# Tuning a minibinder against a HicB antitoxin

The surface this binder covers is mostly helical, with acidic side chains set among small residues and aromatic rings. Lysines line one edge, while a loop and a strand offer a proline and tyrosines along another. It belongs to a HicB family antitoxin from a type II toxin-antitoxin system of Lactobacillus helveticus.

Target sequence: MILYFEKFHKNSDNQYEVSFPDLEPYAATYGDTLEEAIQSAHDSLTGYLLTEEDFHEEVPTPTDDPEKFKLKEPNFLVPVQVDLQLEREKEENKLVKKKL

Starting binder sequence: MEELLKQIKKAMKDLEDLGFEVLITKEQFNQLKTAKDLKDFLKQLISSFRMIDGMYDPGMKIPLGSTVYVNVWLESGEVLNIPLKKVGESKFQ

Here is the predicted structure of the unmutated complex.
């Protein structure tokens, strides 16, 4: 399990822009609704982490104190947890199904 | 360099099979000047594939014509913003 904080910004088109302050500029995404943005952010973070692992890259250590991010209203933080072992197992299981 | 280009071609084909066309211009492609630029482009294509494939799993509907962007942070300091446009259905189911 690895946890990064994601930062939400609602833009002038009422979309939720999502960034990861510890990973900037990487893994940023968006969604038209909060639910879609949360799902998109999990998928983006998972894809980023699996890909960095594939390339044997080091990733930044997560910030564990959200107060260090010094957010400006109305932006807000959401914690995102990814189980990289589980996500890699899911990906491998899909490959087996696609070969059938 | 040649191996990275082969992997980029495969990654772009995989996105096309996912239903997404990679709309990189000739000018943008020519800005990928170093092995690191190409490697970063490749990583962004693979990451985007995984993100999009994850969206399909919960049954999220992605309309035709929707755009997902790939950003490549070049060693020059410039950022390429490359659209991935949904033009078809996924072949991976």
């Amino acid at each position: 399990m690895i946890l990064y904080f994601e930062k939400f910004h609602k833009n002038s088109d009422n979309q939720y822009e999502v960034s990861f302050p510890d990973l900037e500029p990487y893994a940023a995404t968006y969604g038209d609704t909060l639910e879609e943005a949360i799902q998109s952010a999990h998928d983006s973070l998972t894809g980023y982490l699996l890909t960095e692992e594939d390339f044997h890259e080091e990733v930044p250590t997560p910030t564990d104190d959200p107060e260090k991010f010094k957010l400006k209203e109305p932006n807000f933080l959401v914690p995102v947890q990814v189980d990289l072992q589980l996500e890699r197992e899911k990906e491998e299981n899909k490959l087996v199904k696609k070969k059938l | 360099m040649e191996e990275l280009l082969k992997q980029i071609k495969k990654a772009m084909k995989d996105l096309e099979d996912l239903g997404f066309e990679v709309l990189i211009t000739k000018e943008q492609f020519n800005q990928l000047k170093t092995a690191k630029d190409l490697k970063d482009f490749l990583k962004q294509l693979i990451s985007s594939f995984r993100m999009i494939d994850g969206m399909y799993d919960p049954g999220m509907k992605i309309p035709l014509g929707s755009t997902v962007y790939v950003n490549v942070w070049l060693e020059s300091g410039e950022v390429l913003n490359i659209p991935l446009k949904k033009v078809g259905e996924s072949k991976f189911q």

The 93-residue minibinder meets this surface mainly through its third helix. Each trial mutates the template, meaning the best design so far, and is compared with it. However plausible they look, all structures and binding effects here are computed, not measured.

## 1. What does K43->F + R50->F do?

Prediction: The variant ranks far lower. In the template, these third-helix residues form salt bridges, K43 with target E52 and E57, and R50 with target D54 and E91. Phenylalanines cannot pair with those acids, which may be why no reliable binding arrangement emerges.

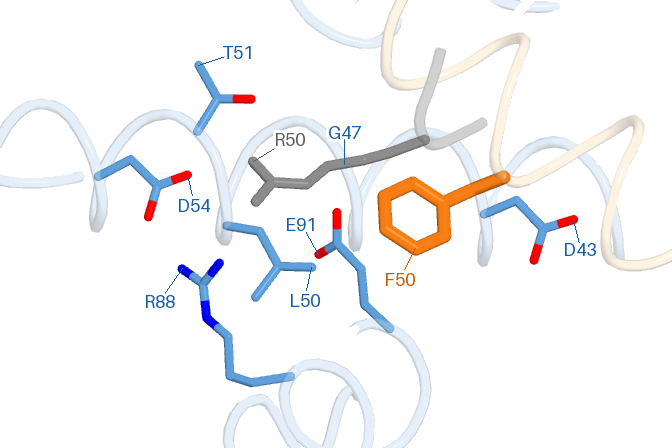
R50->F near target D54, R88 and E91, with the old side chain gray, the new one orange and target residues blue. In every panel, a dashed line is a polar contact in that particular model; a bond that most other predictions lack is treated as absent in the text.

## 2. How does I46->L + R50->D fare?

Prediction: This pair is expected to destabilize the complex severely, and the binder cannot be placed with confidence. Binder I46 normally rests against target T51 and F55. Leucine is a mild substitute, so suspicion falls on the aspartate, which would face the target acids that paired with arginine.

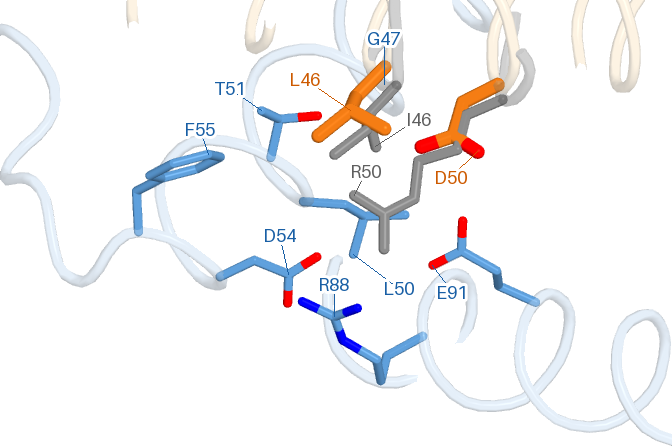
I46->L + R50->D with target T51, D54, F55 and E91.

## 3. What follows from K43->G + T67->S?

Prediction: The design ranks much lower, and its position on the target is uncertain. Glycine removes the side chain that reached target E52 and E57. That seems the likelier cause, since binder T67 bonds to target Y30 through its backbone, as serine also could.

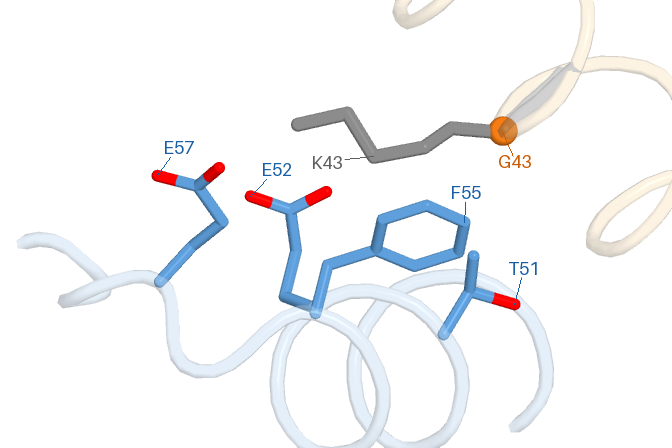
K43->G, overlaid on the template's pose, with target T51, E52, F55 and E57.

## 4. What is the effect of V79->T?

Prediction: The ranking is essentially unchanged. Neither valine nor the similarly shaped threonine keeps up contact with the target from this spot in the binder's third strand.

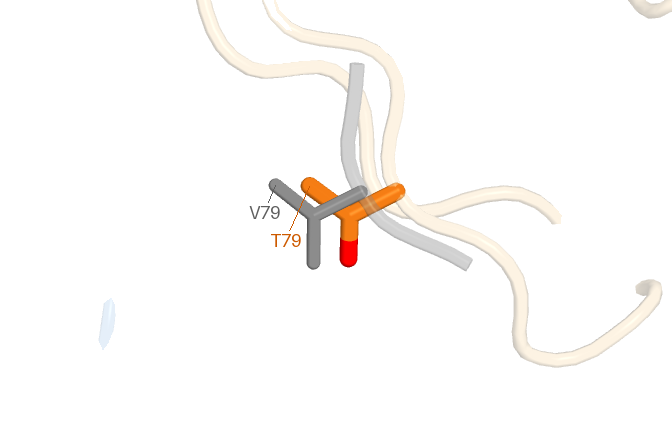
V79->T, with no target residue near enough to show.

## 5. Where does W73->K rank?

Prediction: It ranks higher and becomes the template. In the binder's second strand, tryptophan lay against target P25 and Y26. Lysine still touches the proline and adds a backbone hydrogen bond to the tyrosine. Binder Q44 and N71 also engage this loop now, suggesting that a slimmer side chain lets them approach.

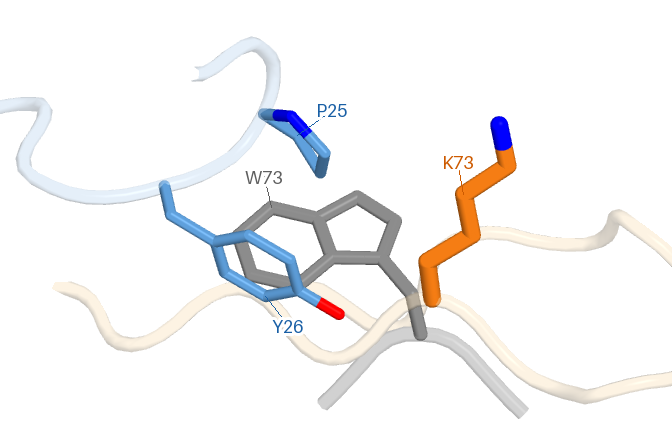
W73->K beside target P25 and Y26.

## 6. What happens with R50->S + G54->N?

Prediction: The modelled complex is destabilized. Binder N54 gains contact with target D43 and a hydrogen bond to target K94. Serine, however, only grazes the arginine's site and gives up the salt bridges to target D54 and E91, a loss that probably outweighs the gain.

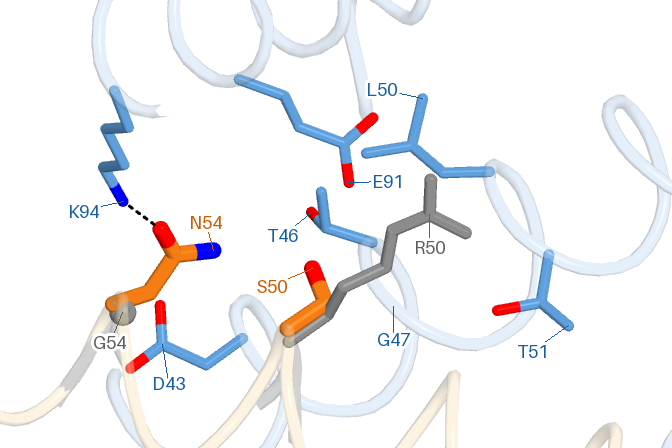
R50->S + G54->N with target D43, G47, L50, E91 and K94.

## 7. How does K10->E + N81->E compare?

Prediction: It ranks about level with the template. These positions, in the binder's first helix and third strand, have no lasting target contact before or after. The backbone bond from binder K73 to target Y26 disappears without evident cost.

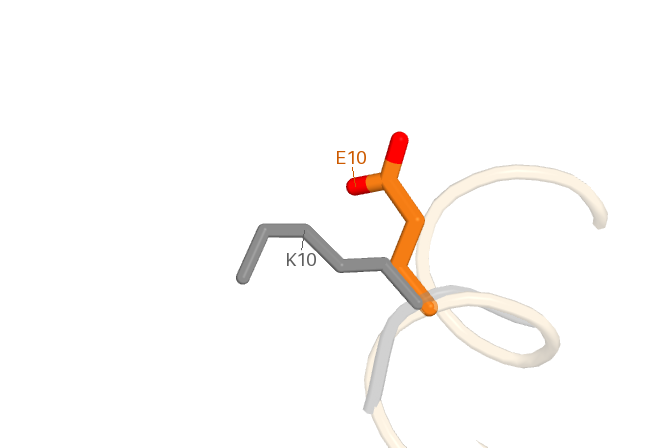
K10->E, with no target residue within drawing range.

## 8. What does F49->Y + P58->D bring?

Prediction: The pair is predicted to stabilize the complex, and both mutations join the template. Neither original residue touched the target steadily. Now binder Y49 brushes target K98, while binder D58 sits near the like-charged target D43. These contacts do not explain the gain, though removing a proline may ease the third helix.

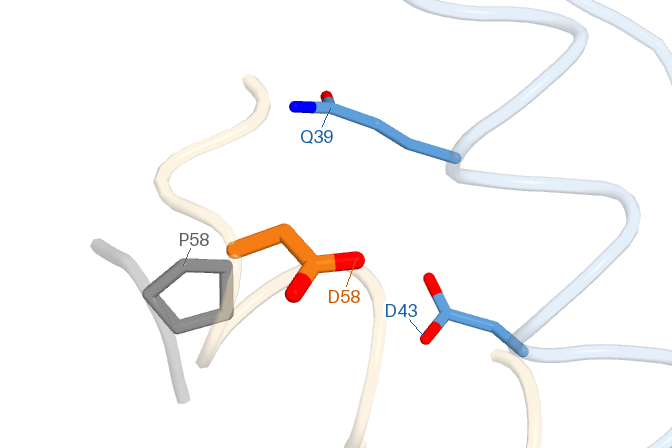
P58->D near target Q39 and D43.

## 9. What comes of T67->P + K73->R?

Prediction: The rank hardly moves. Proline skims target Y30 as threonine did, and arginine reproduces the lysine's contact with target P25 and backbone bond to target Y26. The template stays as it is.

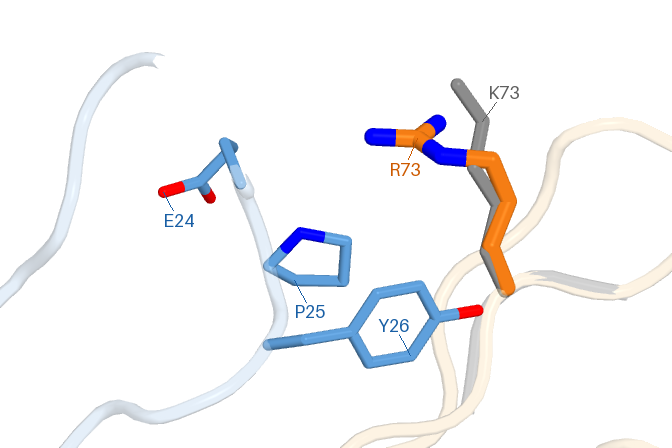
K73->R with target E24, P25 and Y26.

## 10. How does the complex respond to K43->Q + R50->T?

Prediction: It is strongly destabilized in the model, with no dependable placement of the binder. Both replacements can form hydrogen bonds, but neither can restore the salt bridges to target E52, E57, D54 and E91. Polarity alone appears insufficient for this pair of positions.

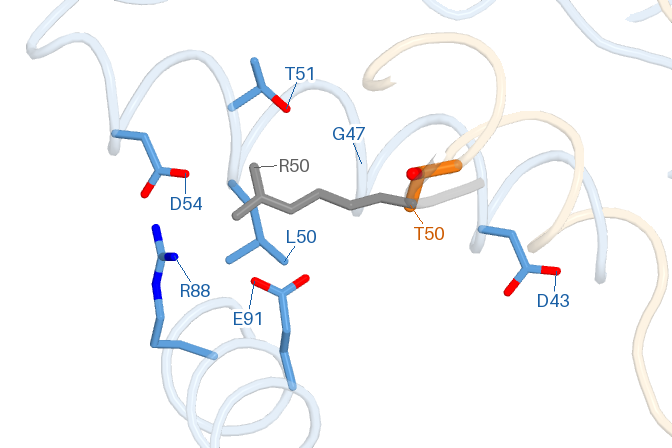
R50->T, overlaid on the template's pose, with target T51, D54, R88 and E91.

## 11. Where does D53->K + F92->L land?

Prediction: It ranks lower. Binder D53 paired with target K94 and K98, whereas lysine puts positive charge beside that same K94. In a binder loop, leucine retains little of the phenylalanine's packing against target K98. Either change could contribute.

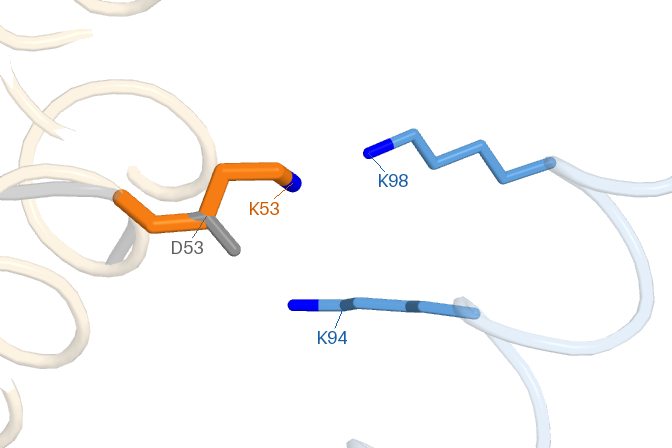
D53->K with target K94 and K98.

## 12. What about K43->R + V79->Y?

Prediction: Computed stability is about the same. Arginine keeps the salt bridge to target E52 and the packing against target T51 and F55, though it merely touches target E57. Binder V79 contacts target P25 in this template, and tyrosine does likewise. Neither mutation is kept.

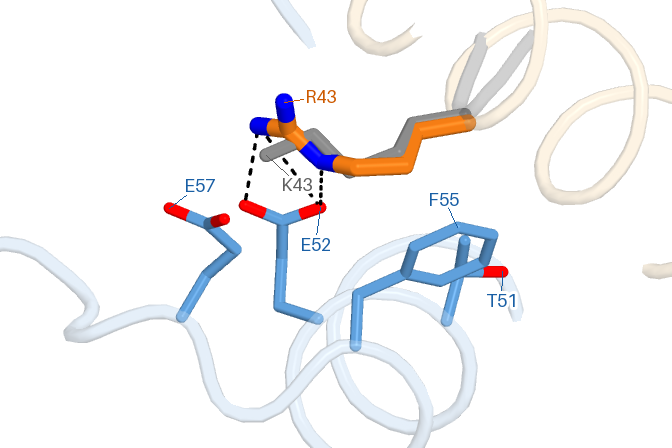
K43->R among target T51, E52, F55 and E57.

## 13. What results from R50->E + D58->L?

Prediction: The variant ranks far lower. Of the arginine's network, glutamate keeps only contact with target G47. Leucine removes a like charge near target D43 and meets target Q39, but binder M55 and M60 lose packing. The charge reversal is the likeliest culprit.

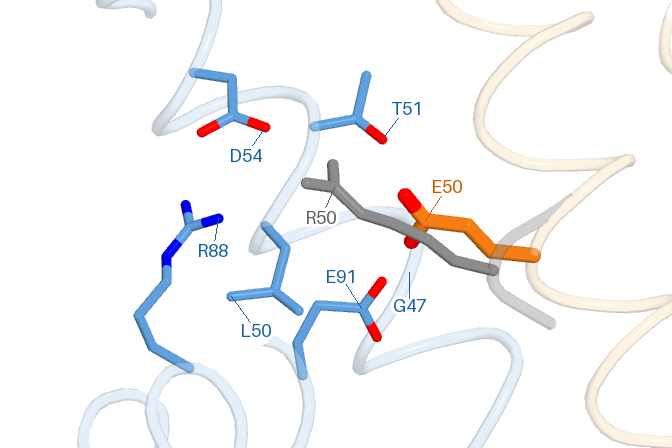
R50->E with target G47, D54, R88 and E91.

## 14. How does M55->I + V68->Y fare?

Prediction: This design ranks higher and takes over as the template. Isoleucine preserves the methionine's packing and backbone bond with target D43 and also reaches target S40. In the second strand, tyrosine settles against target Y30, which valine scarcely reached. Better packing at either site could be responsible.

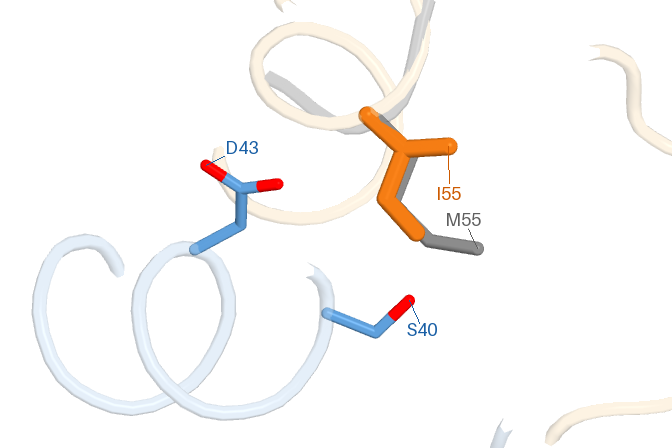
M55->I beside target S40 and D43.

## 15. What does Y68->F + N71->P do?

Prediction: The result is roughly a tie, so the template stands. Phenylalanine still lies against target Y30, suggesting that the binder's hydroxyl is dispensable. Proline gives up the asparagine's hydrogen bond to the backbone of target P25, but nestles against that residue and target Y26.

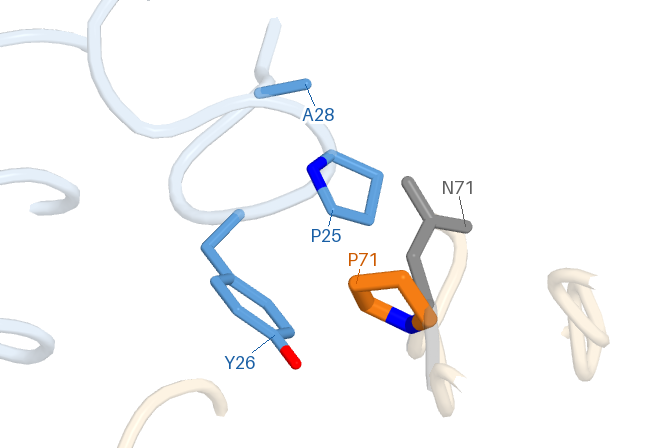
N71->P with target P25, Y26 and A28.

## 16. What is the effect of M51->T + Y68->I?

Prediction: Together they are expected to destabilize the complex. Threonine touches target D43 and S44 as methionine did, but isoleucine loses hold of target Y30. The missing ring is a plausible cause, although binder I55 also slips away from target S40.

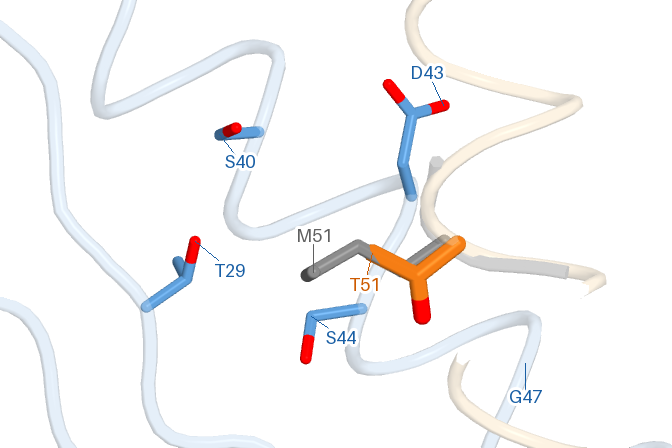
M51->T with target S40, D43 and S44.

## 17. Where does N71->P + K73->L rank?

Prediction: It ranks alongside the template, which is retained. Both new residues touch target P25, but the old hydrogen bonds to that loop are gone. Target Y26 gains contact with the new proline and a hydrogen bond from binder D40, which may compensate.

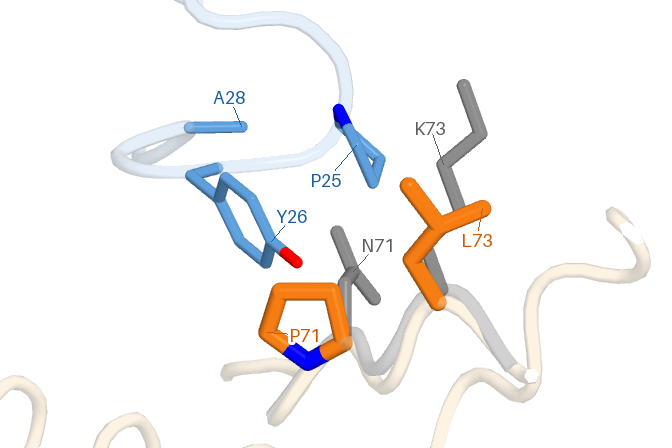
N71->P + K73->L near target P25, Y26 and A28.

## 18. What happens with S47->H + I55->Y?

Prediction: The design ranks lower. Histidine trades the serine's bond to the backbone of target Y48 for hydrogen bonding to target S44 and packing against target A27, G47 and Y48. Tyrosine keeps the isoleucine's partners. The contacts offer no clear explanation, though larger side chains may crowd the third helix against the target.

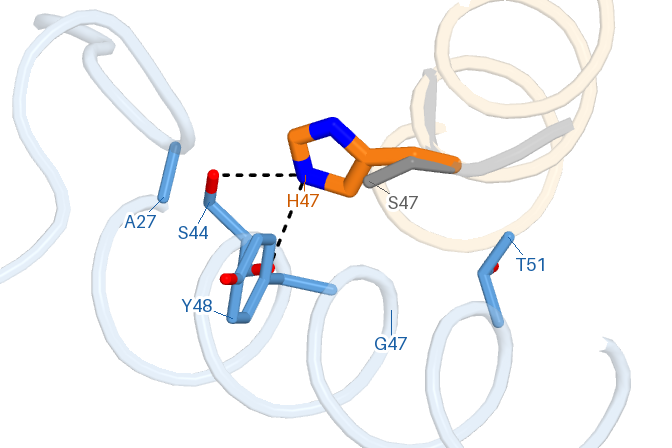
S47->H among target A27, S44, G47 and Y48.

## The highest-ranking design

The template from trial 14 is the overall best and ranks far higher than the start. It carries F49->Y + M55->I + P58->D + V68->Y + W73->K, and its interface is predicted with confidence.

Final binder sequence: MEELLKQIKKAMKDLEDLGFEVLITKEQFNQLKTAKDLKDFLKQLISSYRMIDGIYDDGMKIPLGSTYYVNVKLESGEVLNIPLKKVGESKFQ

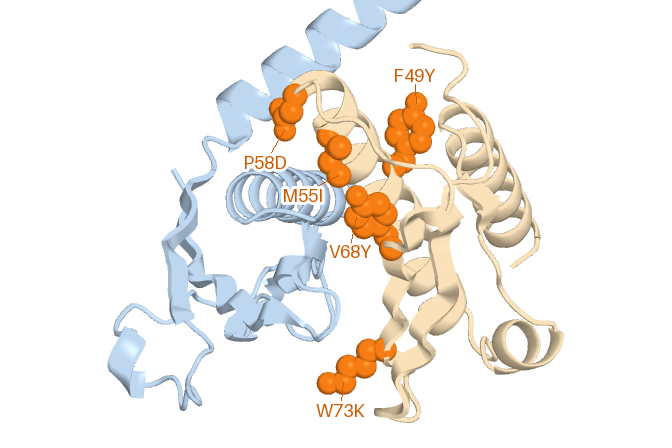
The final complex, with the target pale blue, the binder pale orange and side chains that differ from the start as orange spheres.

## What this target wants from a binder

The predictions favor a helix whose charges complement the target's. Binder R50 pairs with target D54 and E91, and every variant lacking it ranks lower, though each carries a second mutation. Binder position 43 suits lysine or arginine opposite target E52, while binder D53 and D57 supply acids for target K94.

Packing supports those charges. In the models, binder L42 and I46 cover target F55, and binder M51 and I55 lie around target D43. In the second strand, the favored designs put tyrosine or phenylalanine at position 68, against target Y30. Binder position 73 appears to accept lysine, arginine or leucine beside target P25, with lysine ranking above tryptophan.

The predictions argue against neutralizing binder positions 43 and 50, reversing the charge at 50 or 53, or placing bulky rings at 47 and 55 together.